Engineer: The target is bifunctional acyl-[acyl carrier protein] synthetase/2-acylglycerophosphoethanolamine acyltransferase from Gammaproteobacteria, possibly just one domain: MLLIAKVFATIKGRVKRFAKIAGEMVSLESVEQLAAKASEGNHAVVAVNDPRRGESLVLFTTDKQLDRSMLSALAKSTGVAEIAVPKDIRFLKEIPVLGSGKTDFVSLKQLAEQENN

The starting antibody Fv is: VH: EVQLQESGPSLVKPSQTLSLTCSVTGDSVTSNDWSWIRKFPGNKLEYMGYISYSGSTYYHPSLKSRISITRDTSKNQHYLQLSSVTTEDTATYYCANKYGFYWGEGTLVTVSA VL: DIVLTQSPATLSVTPGDSVSLSCRASQSVDVLLHWYQQKSHESPRLLIKYAKLRRSGIPSRFSGSGSGTDFTLSINSVETEDFGMYFCQQLKSNISTFGGGTKLEIK

How does it sit?

Analyst: VL Tyr50 lies against target Lys37, Ala38, Met70 and Leu74, while VL Lys49 and VL Arg55 form salt bridges with target Asp63 and Glu40. VH Phe101 covers target Lys37 through Glu40. All structures and binding changes here are computed, not measured. Numbering is sequential along each chain, and residues without VH or VL are the target's.

Engineer: VL Tyr50 also hydrogen-bonds to the Lys37 backbone. Does VL tyrosine 50 to isoleucine improve binding?

Analyst: No, predicted binding declines sharply. No reliable pose emerges, but isoleucine probably cannot replace the broad ring and its hydrogen-bonding hydroxyl.

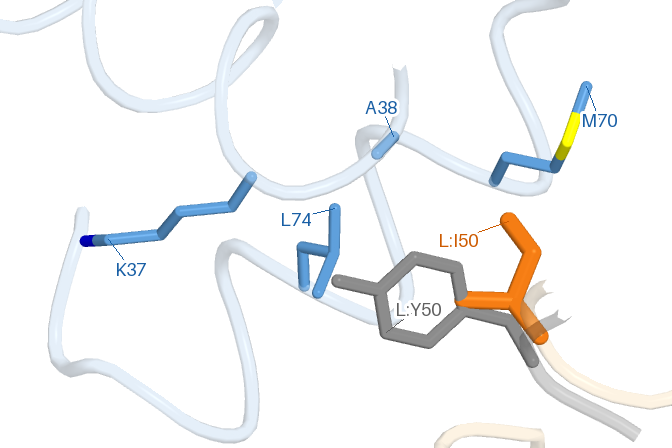
VL tyrosine 50 (gray) to isoleucine (orange), with target Lys37, Ala38, Met70 and Leu74 (blue). Here and below, any dashes link polar atoms that lie close in one sampled model; the text goes by what most predictions agree on, which may be fewer bonds.

Engineer: True or false: VL arginine 55 to serine, at the Glu40 salt bridge, weakens binding.

Analyst: False; predicted binding barely shifts. Serine hydrogen-bonds to Glu40, and the pose moves so that VL Lys49 pairs with that acid, perhaps compensating.

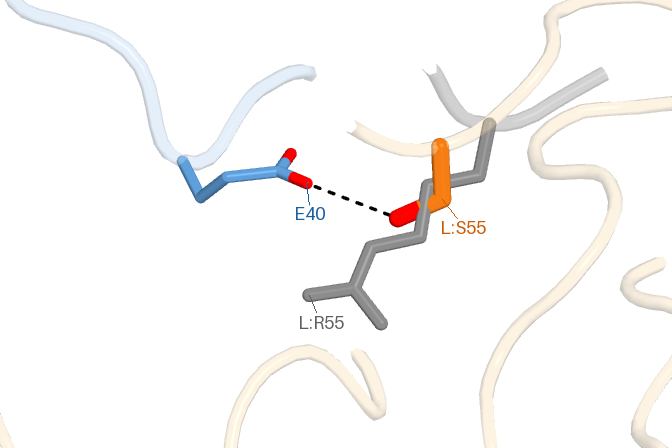
VL arginine 55 to serine, with target Glu40.

Engineer: VL Val31, in CDR-L1, grazes Ala73. Is the VL valine 31 to isoleucine variant a poorer binder?

Analyst: No, it is predicted to be far better, and becomes the best design so far. Isoleucine only brushes Ala73 and Ser77. Elsewhere, VH Ser31 gains a backbone hydrogen bond to Gln33 and VH Tyr99 meets Ala36, while VH Phe101 leaves Lys37. These contacts hardly explain so large a gain.

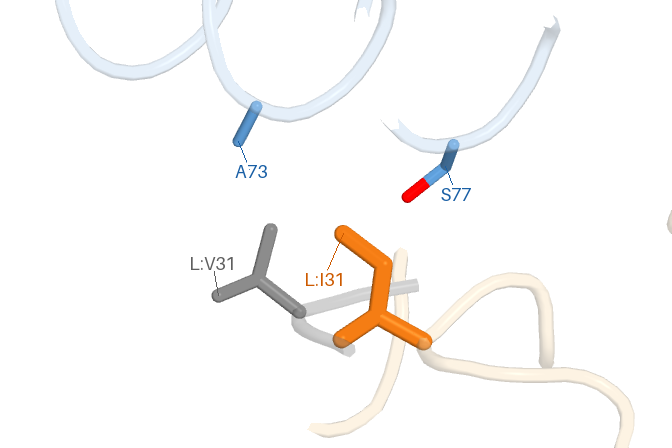
VL valine 31 to isoleucine, with target Ala73 and Ser77.

Engineer: VL Leu53, in CDR-L2, rests on Met70. Does VL leucine 53 to serine give a tighter hold?

Analyst: Seemingly yes, by the prediction, and this substitution is carried forward too. Serine still touches Met70, and the pose shifts to bring VL Ile31 onto Ser69 and Met70, while VH contacts with Gln33 and Ala36 disappear. The smaller side chain may let VL settle against that helix.

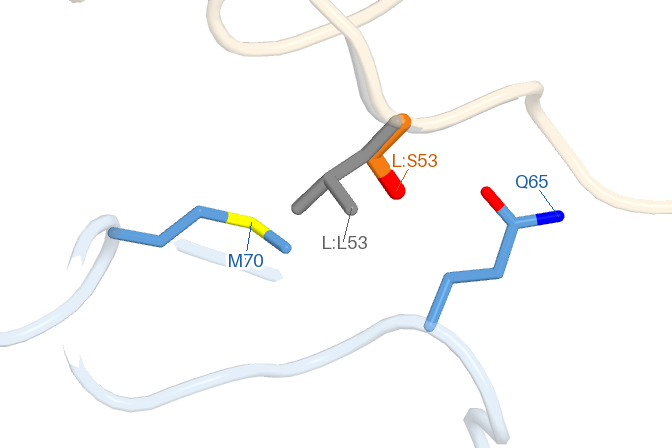
VL leucine 53 to serine, with target Gln65 and Met70, the old binder overlaid on the new pose.

Engineer: VL Arg54 now makes a backbone hydrogen bond to Gln65. Evaluate VL arginine 54 to valine.

Analyst: It probably matches the best design so far in predicted binding. The bond survives, presumably because it needs no particular side chain. Arginine stays.

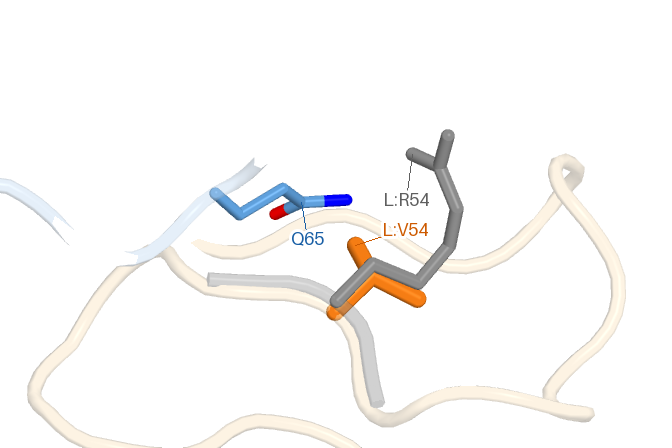
VL arginine 54 to valine, with target Gln65.

Engineer: True or false: VL arginine 54 to lysine, at that same Gln65 contact, would favor binding.

Analyst: False; modelled binding is essentially unaffected. Lysine only skims Gln65 and VH Phe101 gains Ala38, so the hydrogen bond appears dispensable.

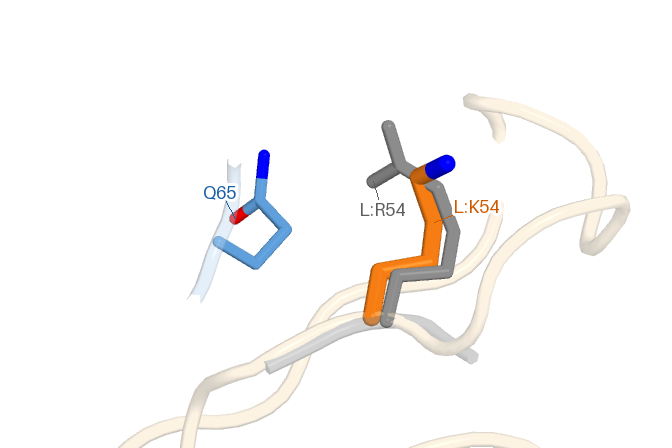
VL arginine 54 to lysine, with target Gln65.

Engineer: VL Ile31 lies against Ser69, Met70 and Ala73. Does VL isoleucine 31 to threonine improve binding?

Analyst: No, predicted binding declines. Threonine makes no lasting contact, and VL Ser53 loses Met70. A hydroxyl probably suits this largely nonpolar patch poorly.

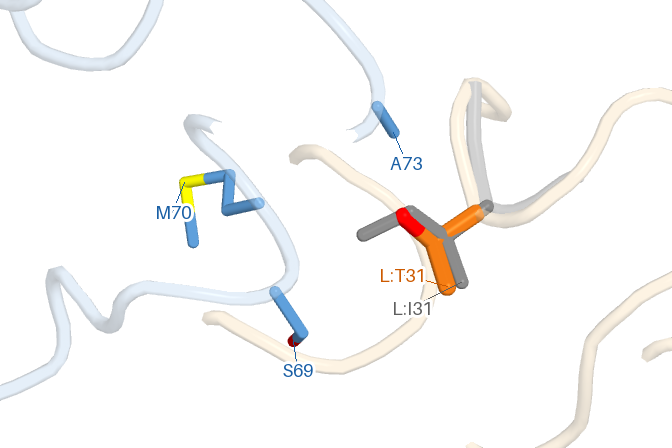
VL isoleucine 31 to threonine, with target Ser69, Met70 and Ala73.

Engineer: True or false: VL isoleucine 31 to phenylalanine, on the same patch, weakens binding.

Analyst: False; computed binding hardly changes. In a shifted pose, the ring meets Ala73, Leu74 and Ser77. VL Leu32 loses Ala73 and Leu74 while VH Tyr53 gains Glu29 and Gln33, so gains and losses may cancel.

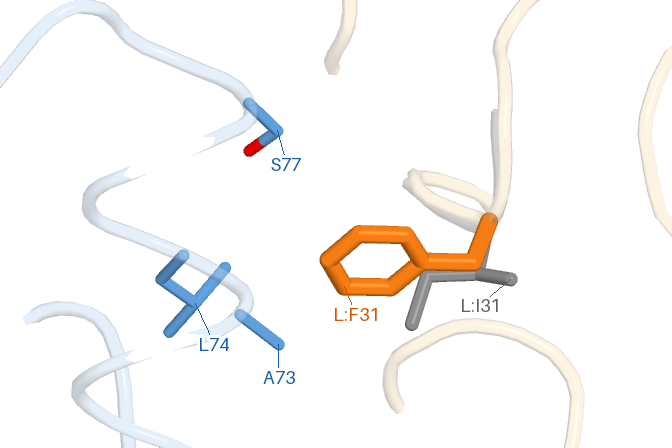
VL isoleucine 31 to phenylalanine, with target Ala73, Leu74 and Ser77, the old binder overlaid on the new pose.

Engineer: VL Leu32 sits on Ala73 and Leu74. Is the VL leucine 32 to methionine variant a poorer binder?

Analyst: Yes, it is predicted to be poorer. Methionine reaches Leu74 and Thr78 as the pose moves. VL Ile31 loses Ser69 and Met70, and VL Lys49 its hydrogen bond to Ser39. The longer chain may unseat its neighbors.

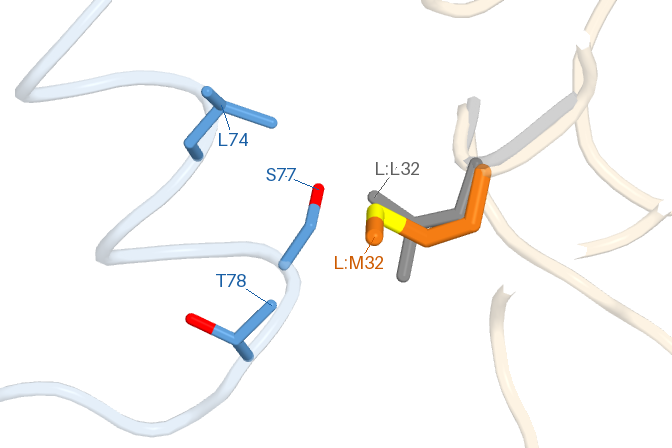
VL leucine 32 to methionine, with target Leu74, Ser77 and Thr78, the old binder overlaid on the new pose.

Engineer: VH Asn32, in CDR-H1, has no stable target contact. Does VH asparagine 32 to glutamine tighten the hold?

Analyst: Seemingly not; the predicted grip stays similar. The longer amide finds no partner either.

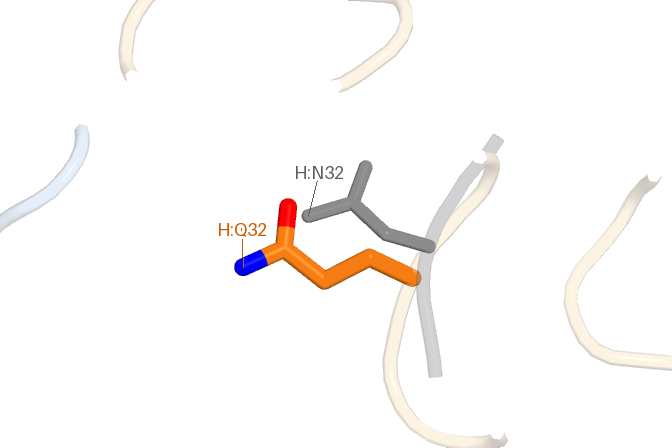
VH asparagine 32 to glutamine, with no target residue near enough to draw.

Engineer: Evaluate VL leucine 32 to valine, back at the Ala73 and Leu74 contact.

Analyst: It is expected to underperform the best design so far by a wide margin. Valine only grazes Ala73 and is probably too short to reach Leu74.

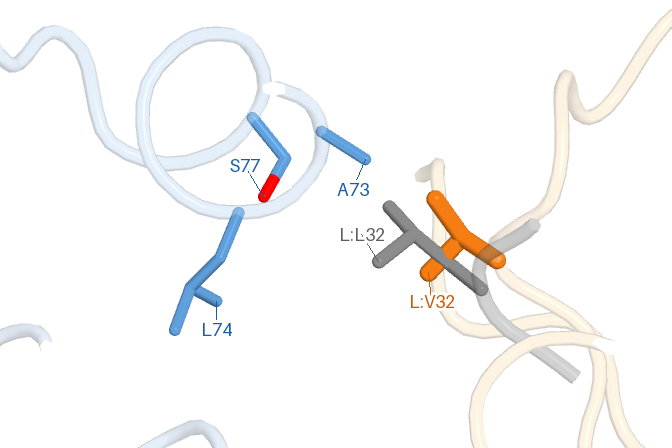
VL leucine 32 to valine, with target Ala73, Leu74 and Ser77.

Engineer: True or false: reverting VL isoleucine 31 to valine, against Ser69, Met70 and Ala73, would favor binding.

Analyst: False; predicted binding is about the same. Valine lightly touches all three. Isoleucine's earlier advantage may depend on context, since VL position 53 and the pose have since changed. Isoleucine stays.

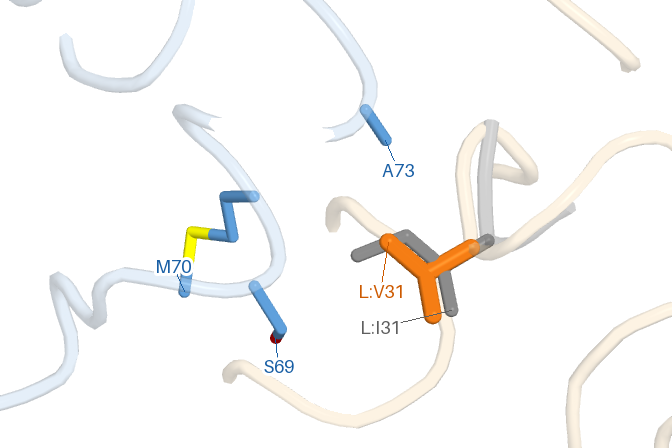
VL isoleucine 31 to valine, with target Ser69, Met70 and Ala73.

Engineer: VH Tyr102, in CDR-H3, just brushes Glu40. Does VH tyrosine 102 to lysine improve binding?

Analyst: No, predicted binding is on a par. Despite the nearby acid, lysine forms no persistent contact.

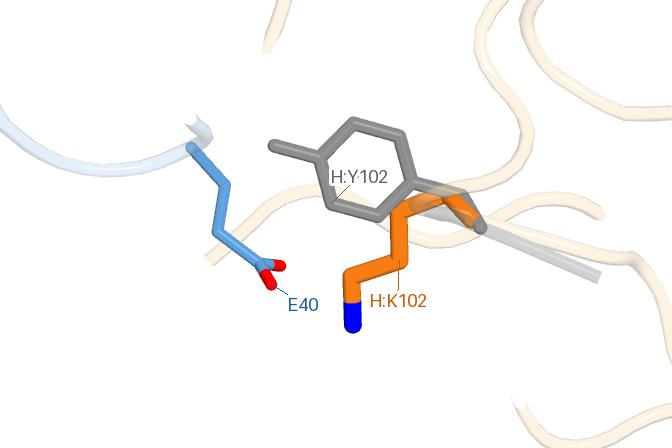
VH tyrosine 102 to lysine, with target Glu40.

Engineer: VL Tyr50 still touches Lys37, Ala38, Met70 and Leu74. True or false: VL tyrosine 50 to histidine weakens binding.

Analyst: True, modelled binding is weaker. Histidine keeps the hydrogen bond to the Lys37 backbone but loses Ala38. The pose shifts, taking VL Ile31 off Ser69 and Met70, and VL Leu32 off Ala73. The smaller, more polar ring probably fills the site less well.

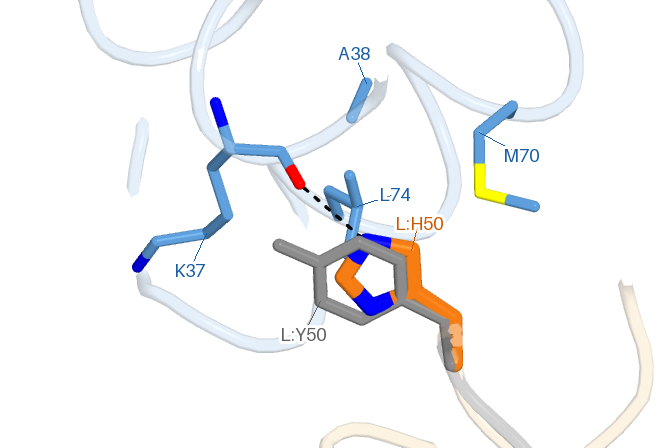
VL tyrosine 50 to histidine, with target Lys37, Ala38, Met70 and Leu74, the old binder overlaid on the new pose.

Engineer: Does VH tyrosine 102 to isoleucine, at the faint Glu40 contact, make a poorer binder?

Analyst: No, an equivalent one in the prediction. Isoleucine does not engage the target, suggesting the ring contributes little.

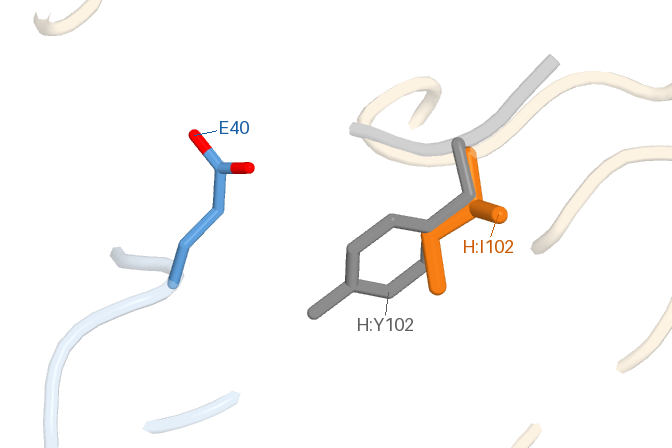
VH tyrosine 102 to isoleucine, with target Glu40.

Engineer: Does VH tyrosine 102 to arginine, again beside Glu40, hold more tightly?

Analyst: Seemingly not; the computed grip stays similar. Arginine does form a salt bridge with Glu40, but the cost of stripping water from both charges may offset it.

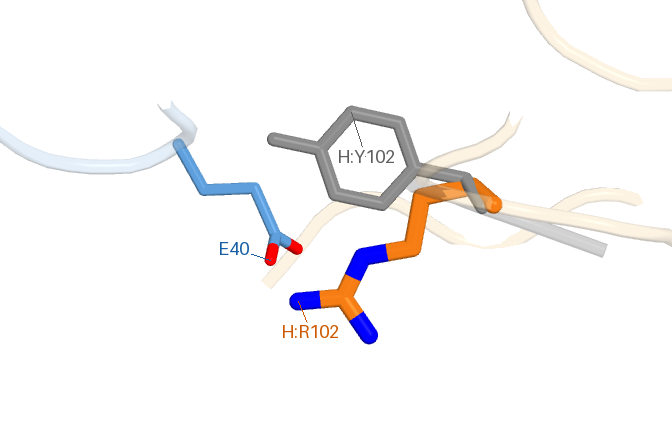
VH tyrosine 102 to arginine, with target Glu40.

Engineer: VL Ser53 touches Met70. Evaluate VL serine 53 to histidine.

Analyst: It probably underperforms the best design so far in predicted binding. Histidine keeps Met70, but in a shifted pose VL Ile31 loses Ser69 and Met70, and VL Leu32 loses Ala73. Its bulk may lever CDR-L1 away.

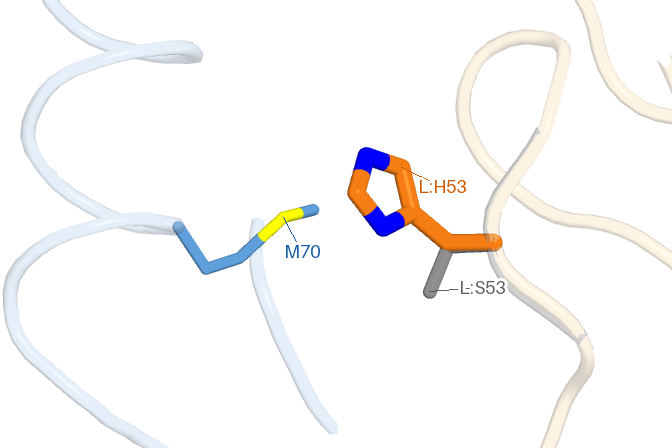
VL serine 53 to histidine, with target Met70, the old binder overlaid on the new pose.

Engineer: True or false: VL serine 53 to glutamine, at that Met70 contact, would favor binding.

Analyst: False; it is predicted to disfavor binding. Glutamine also touches Met70, shifts the pose and costs the same CDR-L1 contacts. Since leucine, histidine and glutamine all trail serine, size probably matters more than polarity.

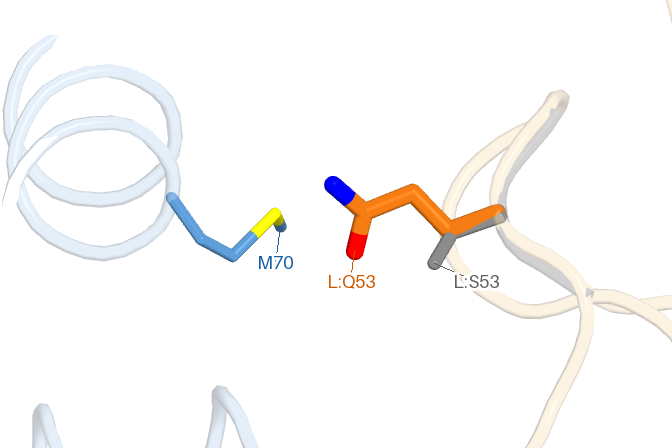
VL serine 53 to glutamine, with target Met70, the old binder overlaid on the new pose.

Engineer: Which design is best overall?

Analyst: The one combining VL valine 31 to isoleucine and VL leucine 53 to serine. Its modelled interface is confident, and it is predicted to bind far better than the start: VH: EVQLQESGPSLVKPSQTLSLTCSVTGDSVTSNDWSWIRKFPGNKLEYMGYISYSGSTYYHPSLKSRISITRDTSKNQHYLQLSSVTTEDTATYYCANKYGFYWGEGTLVTVSA VL: DIVLTQSPATLSVTPGDSVSLSCRASQSVDILLHWYQQKSHESPRLLIKYAKSRRSGIPSRFSGSGSGTDFTLSINSVETEDFGMYFCQQLKSNISTFGGGTKLEIK

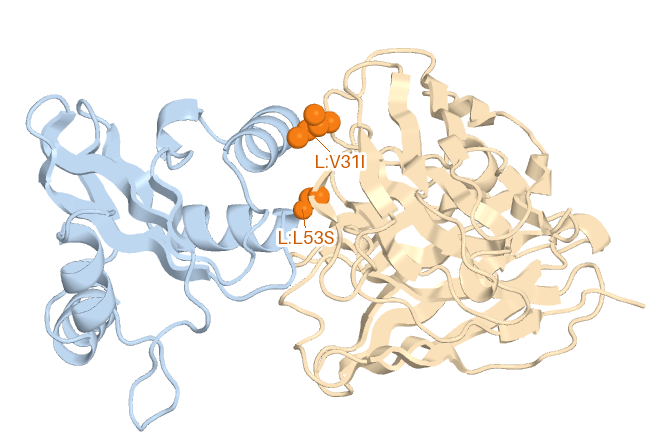
The final complex, with the target pale blue, the binder pale orange and side chains that differ from the start as orange spheres.

Engineer: What does this target want from a binder?

Analyst: The predictions favor close VL packing on the helical surface around Ala38, Met70, Ala73 and Leu74. They favor tyrosine at VL 50, leucine at VL 32 and a small residue, serine, at VL 53. VL 31 does best when nonpolar, with isoleucine, valine and phenylalanine comparable once VL Ser53 is present.

Around that core, VH Tyr99 and VH Phe101 rest on Lys37, and VL Lys49 pairs with Asp63, though no substitution tests them. VL 54, VL 55, VH 32 and VH 102 tolerate the substitutions tried, and an extra salt bridge to Glu40 brings no clear predicted gain. The predictions advise against isoleucine or histidine at VL 50, a shorter or longer chain at VL 32, polar threonine at VL 31 and bulk at VL 53.